The surface this nanobody covers on its target, a DUF1292 domain-containing protein from Mycoplasmatota, is a patchwork of strands, helices and loops, with hydrophobic side chains set among many acidic ones.

Target sequence: MNKNIINLDVVDRQLTTSDGEKLYVIFDIEENGEHYLVLTDYDAIIFAKEQDQNLIEVTDEGEIDILVDLTMEFAENNFVLDKDGKSDLMKKLIGNDQGENEA

Starting nanobody: QVQLQESGGGLVQPGGSLRLSCAASGFTFSSYAMNWVRQAPEKGLEWVSAIGGLLGNTYYKDSVKGRFTVSRDNAKNTLYLQMNSLKPEDAAQYYCAKASLFRPHRYDYRGQGTQVTVSS

A model of the two together, with the target as the first chain:
């Protein structure tokens, strides 16, 4: 299994919110005339889209379904380093979303 | 584990106001978008409002725009829904939810709910 190794802690993937919080671009894609970004803060996955040079969260069920499929495909082909550079962040993020990482 | 507890429901007259609260624990509250959903008798679960996590945007079902305001206090791990100009059609059990994007039932992580009743 040959996965690309991705480090999110690089300048080209970093975004800063208006409150000063950092977000990282896992990947982005243009689909149906929209620019979607799949973002993370190393704990959650955030689906966003560009609107008038701002980012808004995606709430539409159909758009979410598409982004889920794309994110699962991305995770199959890419090993995304966690903060410590030791494990696959995508498995952690999906598990957090699904409730599989309960203490 | 994810724990959510709604409160603030009650009986009000049409045109009245209520403020719902949702206490959250067991996850990094500030990282996640949070949702209000409701269920009236003999009806399915209906999405009402959402507020983003770190992006912070708010979203509303058309029928509640201008009347309902969603907010959050991340320091208190608490989600709010201010409901003004209440109508009989707003009567329902209200739930706060942490959506699961990668599960078939996106609102399975919700509390026990709080009842909103609107009658004259």
């Amino acid at each position: 299994m040959n996965k690309n190794i991705i480090n999110l802690d690089v300048v080209d993937r970093q975004l800063t919110t208006s409150d000063g919080e950092k977000l990282y671009v896992i990947f982005d894609i243009e689909e149906n005339g929209e620019h979607y970004l799949v973002l993370t803060d190393y704990d959650a996955i955030i689906f966003a889209k560009e609107q008038d040079q701002n980012l808004i969260e995606v709430t539409d069920e159909g758009e979410i379904d598409i982004l889920v499929d794309l994110t699962m495909e991305f995770a199959e082909n890419n090993f995304v380093l966690d903060k410590d550079g030791k494990s696959d962040l995508m498995k952690k993020l999906i598990g957090n979303d699904q409730g599989e990482n309960e203490a | 584990q994810v724990q959510l507890q709604e409160s603030g429901g009650g009986l009000v007259q049409p045109g009245g106001s209520l403020r719902l609260s949702c206490a959250a624990s067991g996850f990094t509250f500030s990282s996640y978008a949070m949702n209000w959903v409701r269920q009236a008798p003999e009806k399915g679960l209906e999405w009402v409002s959402a507020i983003g996590g770190l992006l912070g945007n708010t979203y509303y079902k058309d029928s509640v725009k201008g009347r309902f305001t969603v907010s959050r206090d991340n320091a208190k791990n608490t989600l709010y829904l201010q409901m003004n100009s209440l109508k009989p059609e707003d009567a329902a059990q209200y739930y706060c939810a942490k959506a699961s994007l990668f599960r078939p039932h996106r609102y399975d992580y919700r509390g026990q709910g709080t009842q909103v009743t609107v009658s004259s």

All structures here are computer models, and all outcomes are predicted from them rather than measured. Numbering is sequential along each chain. Each step edits the baseline, the best design so far.

## Step 1: S31K+R106E

S31K+R106E is predicted to be severely damaging. In the baseline, binder S31 hydrogen-bonds to target D41, and binder R106 forms salt bridges with target E61 and D65. The variant has no reliable pose, though repulsion of the new glutamate is a plausible cause.

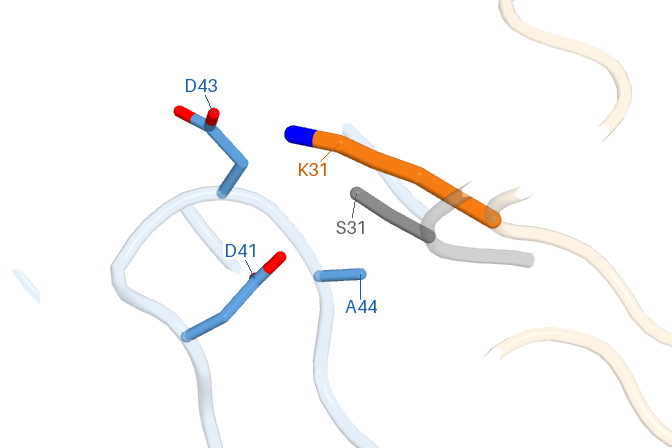
S31K beside target D41, D43 and A44, with the old side chain gray, the new one orange and target residues blue. Only one of the repeated predictions is pictured each time, with dashes for its possible hydrogen bonds; a bond that most other predictions lack is treated as absent in the text.

## Step 2: G53S+F102L

The calculation disfavors G53S+F102L. The backbone of binder G53 bonds to target E57, while F102 in CDR3 sits among target I45, F47, V68 and M72. Leucine may fill that hydrophobic patch less well, but the variant cannot be placed with confidence.

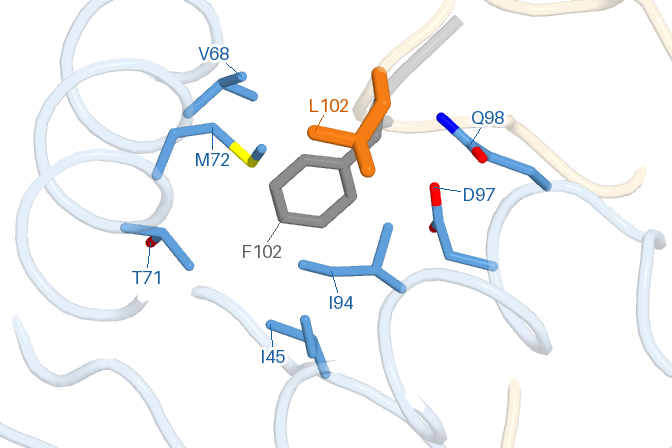
F102L among target I45, V68, M72 and I94.

## Step 3: S30R+G52M+L101Q

S30R+G52M+L101Q is predicted to be advantageous and becomes the baseline. Binder R30 reaches target E21 and binder M52 lies against target E57 and T59, where their predecessors offered little contact. Binder position 101 trades packing against target F47 and I64 for hydrogen bonds to the backbone of I45 and L93.

The pose shifts, bringing the binder's framework V37 and W47 against target A103. Any of the three edits could be responsible.

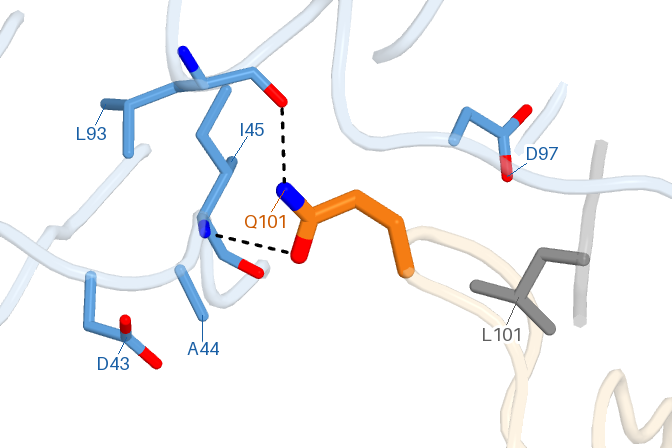
L101Q near target I45, L93 and D97, with the old binder laid onto the new pose.

## Step 4: R103Y+H105Y

R103Y+H105Y is favored by the calculation and carried forward. Binder R103 forms salt bridges with target E61 and D65; tyrosine instead lies along the helix at E61, I64 and V68 and hydrogen-bonds to D65. A ring with a polar tip may suit this mixed surface better. Binder position 105 keeps its backbone bond to target A103.

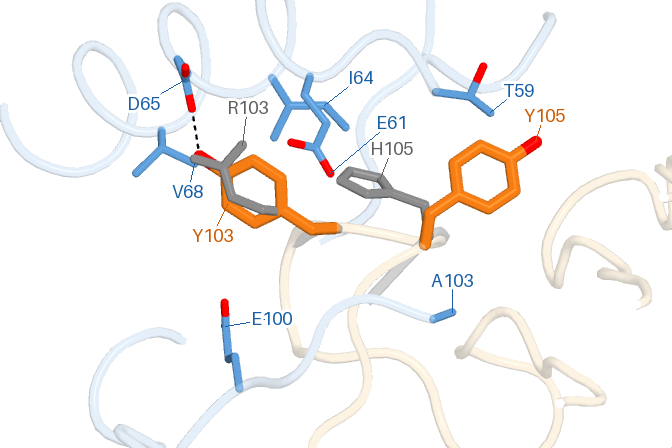
R103Y+H105Y with target E61, I64, D65, V68 and A103.

## Step 5: F102E+R106M

The calculation strongly disfavors F102E+R106M. No dependable pose emerges, but the edits would put a charge into the target's hydrophobic patch and remove the binder's salt bridges to target E61 and E100.

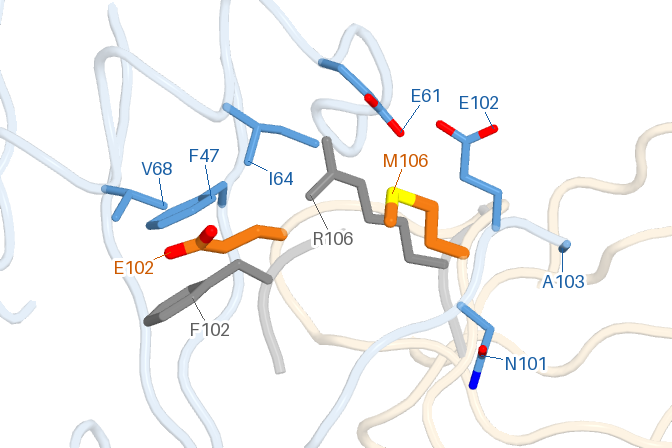
F102E+R106M laid onto the earlier pose, near target F47, E61 and V68.

## Step 6: S100L+R106E

S100L+R106E is predicted to be highly damaging. Leucine loses the serine's hydrogen bond to target E100 and only grazes G99. Binder E106 sits near target E61, replacing attraction with likely repulsion, and the pose moves.

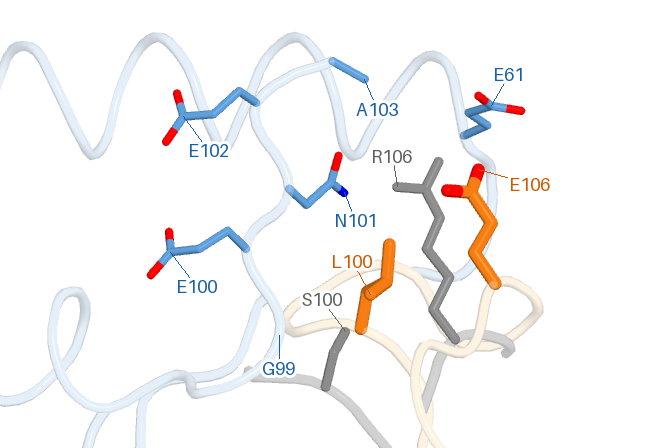
S100L+R106E near target E61, G99 and E100.

## Step 7: G53T+Y107R+Y109H

G53T+Y107R+Y109H is predicted to be tolerated, with no clear gain, so the baseline stays. Binder T53 hydrogen-bonds to target E57, while replacing the tyrosines loses contact with target Q98 and N101 through A103. The gain and losses may offset each other.

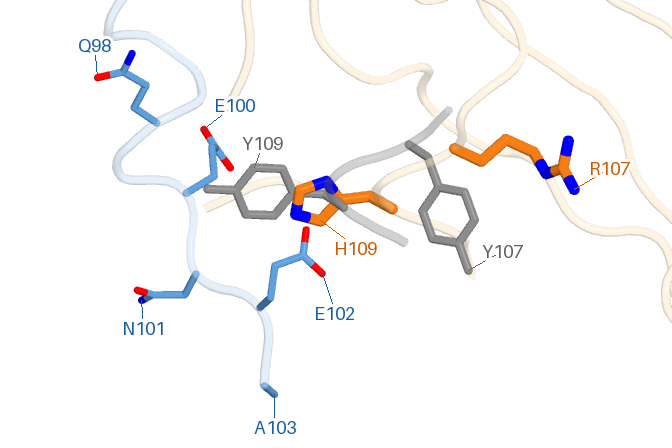
Y107R+Y109H beside target Q98, N101, E102 and A103.

## Step 8: F102Y+R106E

F102Y+R106E is heavily disfavored. In a shifted pose, binder Y102 still meets target I45, F47 and V68 but loses M72, and binder E106 has no stable partner. The lost salt bridges are a likely cause, although the added hydroxyl may also carry a cost.

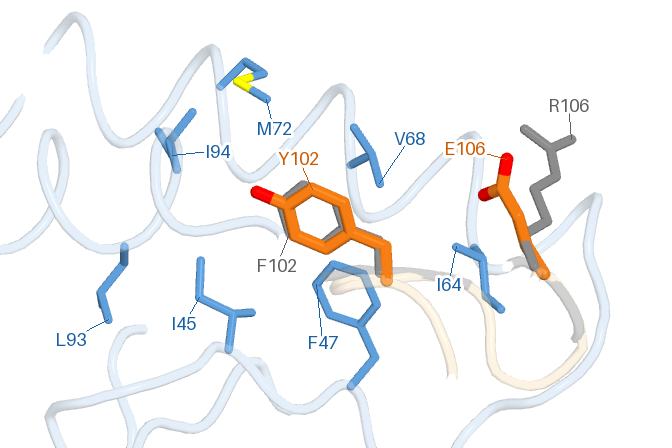
F102Y+R106E, with target I45, F47, V68 and M72.

## Step 9: R30S+Y103R

Restoring two starting residues with R30S+Y103R is predicted to be damaging. Serine gives up the contact with target E21. Arginine regains salt bridges to target E61 and D65 but loses V68, suggesting that charge pairing may not make up for the ring's packing.

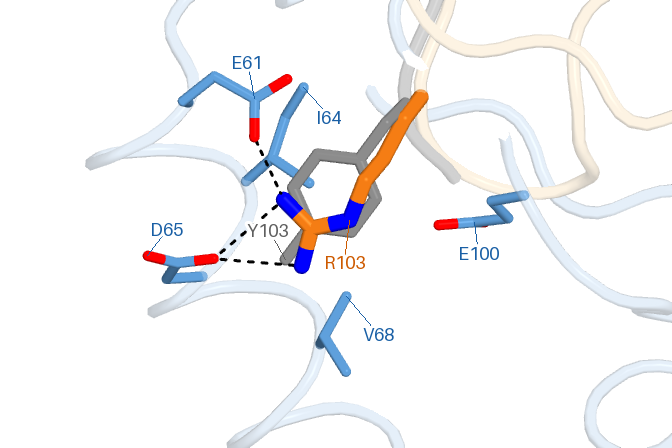
Y103R against target E61, I64, D65 and V68.

## Step 10: S31F+Y103R

The calculation disfavors S31F+Y103R by a wide margin. Binder F31 rests on target D43 and A44 but lacks serine's bond to D41, and neighboring binder T28 and Y32 lose contacts. Bulk may disturb CDR1, while binder R103 again misses target V68.

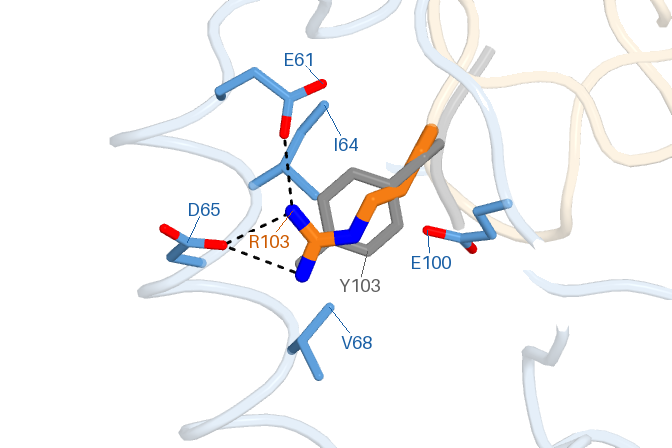
Y103R beside target E61, I64, D65 and E100.

## Step 11: R106L+Y107H

R106L+Y107H is predicted to be very damaging. Neither new side chain holds a contact, so the salt bridges to target E61 and E100 and the backbone bond to N101 disappear. Since step 7 tolerates losing binder Y107, the arginine is probably the greater loss.

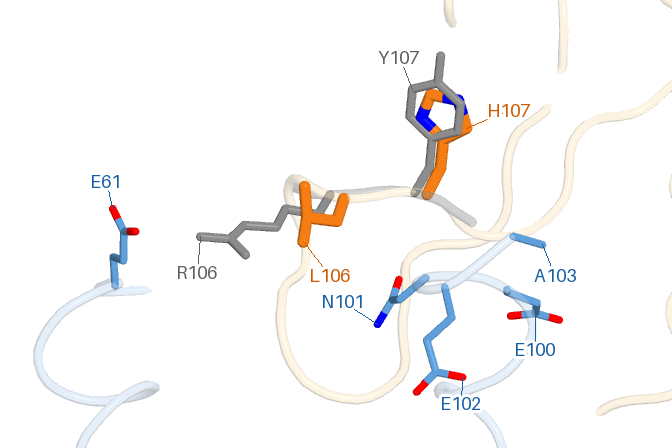
R106L+Y107H near target E61, E100 and N101.

## Step 12: S100N+Y105V

S100N+Y105V is strongly disfavored by the calculation. The pose changes, with binder N100 losing the hydrogen bond to target E100 and binder V105 the backbone bond to target A103. Both losses suggest a poorer fit to the target's C-terminal tail.

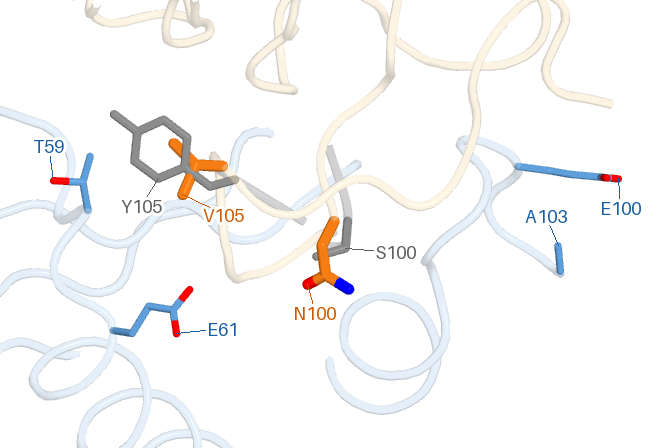
S100N+Y105V with target E61, E100 and A103.

## Step 13: S31D+L55K

The prediction for S31D+L55K is severely damaging. Aspartate would face target D41 with a like charge, and lysine replaces a leucine resting on target I56. Without a trustworthy pose, both explanations remain tentative.

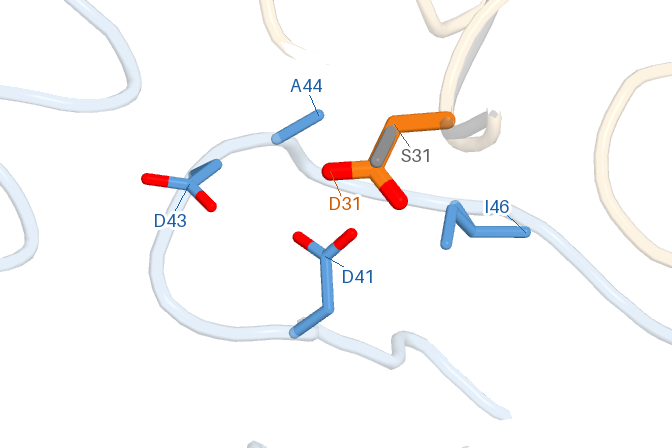
S31D laid onto the earlier pose, near target D41 and D43.

## Step 14: F102L+Y103R

F102L+Y103R is sharply disfavored. Binder L102 keeps target I45 and V68 and touches D97, but no longer reaches F47 or M72. Binder R103 pairs with target D65 and loses V68. Removing both rings probably leaves the hydrophobic surface poorly covered.

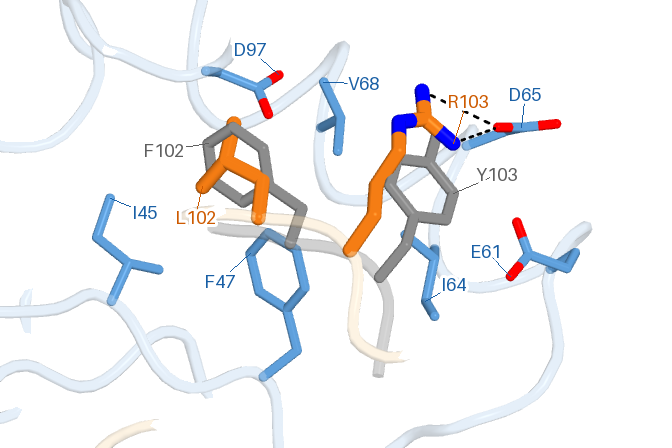
F102L+Y103R among target I45, F47, D65 and V68.

## Step 15: Q101Y+Y103R

Q101Y+Y103R is predicted to be damaging. Binder Y101 keeps a bond to the backbone of target L93 and adds one to I45, but the pose shifts and binder T28 leaves target D43. The cost may come from that shift or from losing the binder's ring at 103.

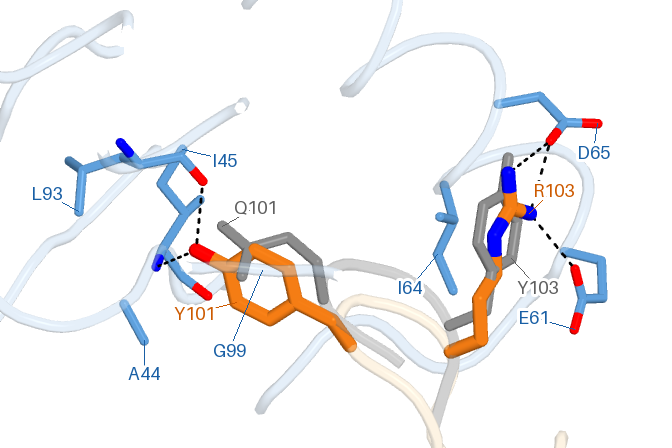
Q101Y+Y103R with target I45, E61, D65 and L93.

## Step 16: G53A+N57D

The calculation favors G53A+N57D, which becomes the baseline. Binder G53 only brushes target E57, whereas A53 makes a backbone hydrogen bond to it, perhaps because alanine steadies CDR2. Binder position 57 has no lasting contact before or after, so contacts cannot explain any part it plays.

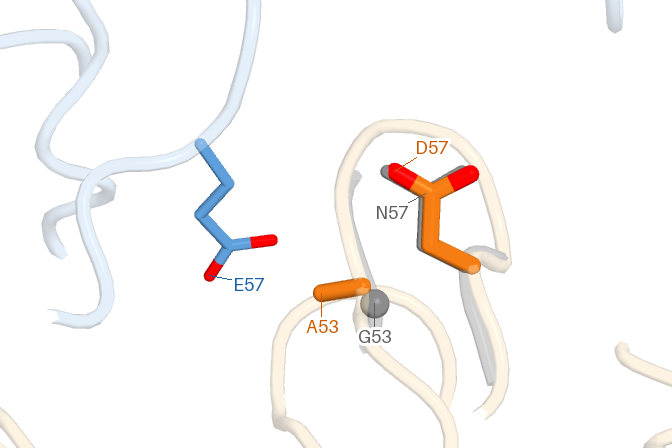
G53A+N57D near target E57.

## Step 17: L54Y+Y103R+Y107F

L54Y+Y103R+Y107F is disfavored. Binder Y54 leaves target L55 and I56 for E21, L23, D41 and I46, while binder F107 keeps the tyrosine's contacts. The new contacts apparently fail to offset the losses, which include the packing of binder Y103 against target V68.

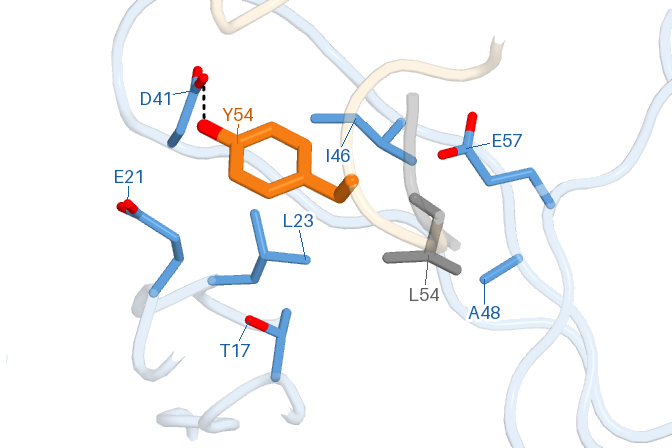
L54Y among target E21, L23, D41 and I46.

## Step 18: F102P+Y103R

F102P+Y103R is predicted to be highly damaging. Proline still touches target I45 and F47, but neither edited residue reaches target V68. Proline may also distort CDR3, as binder S100 loses its bond to target E100.

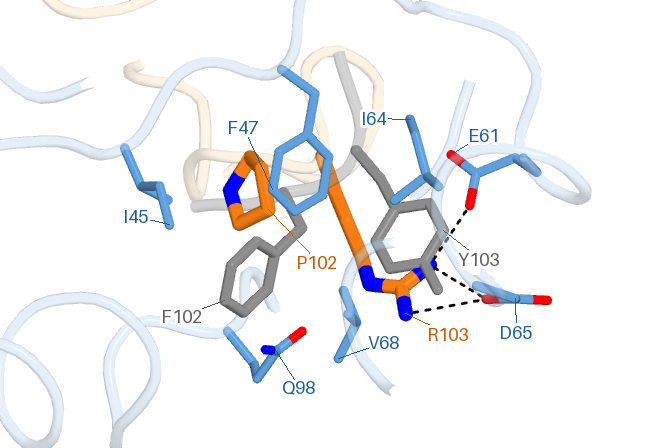
F102P+Y103R beside target I45, F47, D65 and V68.

## The resulting design

The best design carries S30R+G52M+G53A+N57D+L101Q+R103Y+H105Y, from steps 3, 4 and 16. The calculation strongly favors it over the start, and its interface is modelled with confidence.

Final sequence: QVQLQESGGGLVQPGGSLRLSCAASGFTFRSYAMNWVRQAPEKGLEWVSAIMALLGDTYYKDSVKGRFTVSRDNAKNTLYLQMNSLKPEDAAQYYCAKASQFYPYRYDYRGQGTQVTVSS

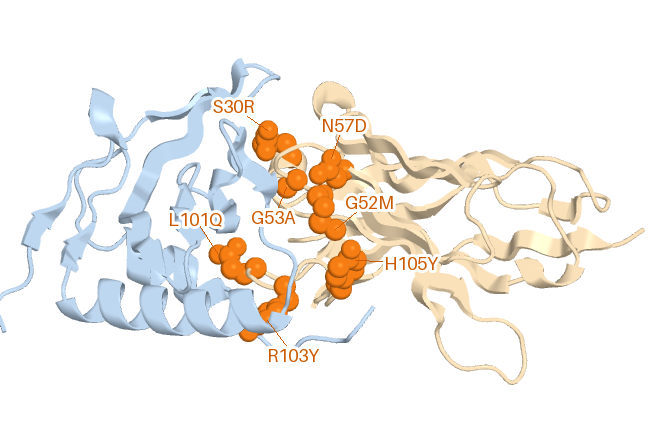
The final complex, with the target pale blue, the binder pale orange and side chains that differ from the start as orange spheres.

## What the target wants

The predictions favor a binder anchored by CDR3, though no edit is tested alone and each position's role is inferred. Binder F102 covers target I45, F47 and V68, while binder Y103 lies along the helix and bonds to target D65. Binder R106 supplies positive charge to target E61 and E100. Small, polar S100 and the backbone at 105 hold the target's tail, and binder Q101 bonds to the target's backbone.

Around this core, the favored binder has arginine at 30 near target D19 and E21, and serine at 31 for target D41. Its CDR2 lays hydrophobic side chains along target L55 to T59 and makes backbone bonds to E57.

The predictions argue against acidic residues at binder 31, 102 or 106, larger side chains at 31 or 100, and giving up F102 or R106. Positive charge alone does not satisfy this acidic target: every variant restoring binder R103 is disfavored despite its salt bridging.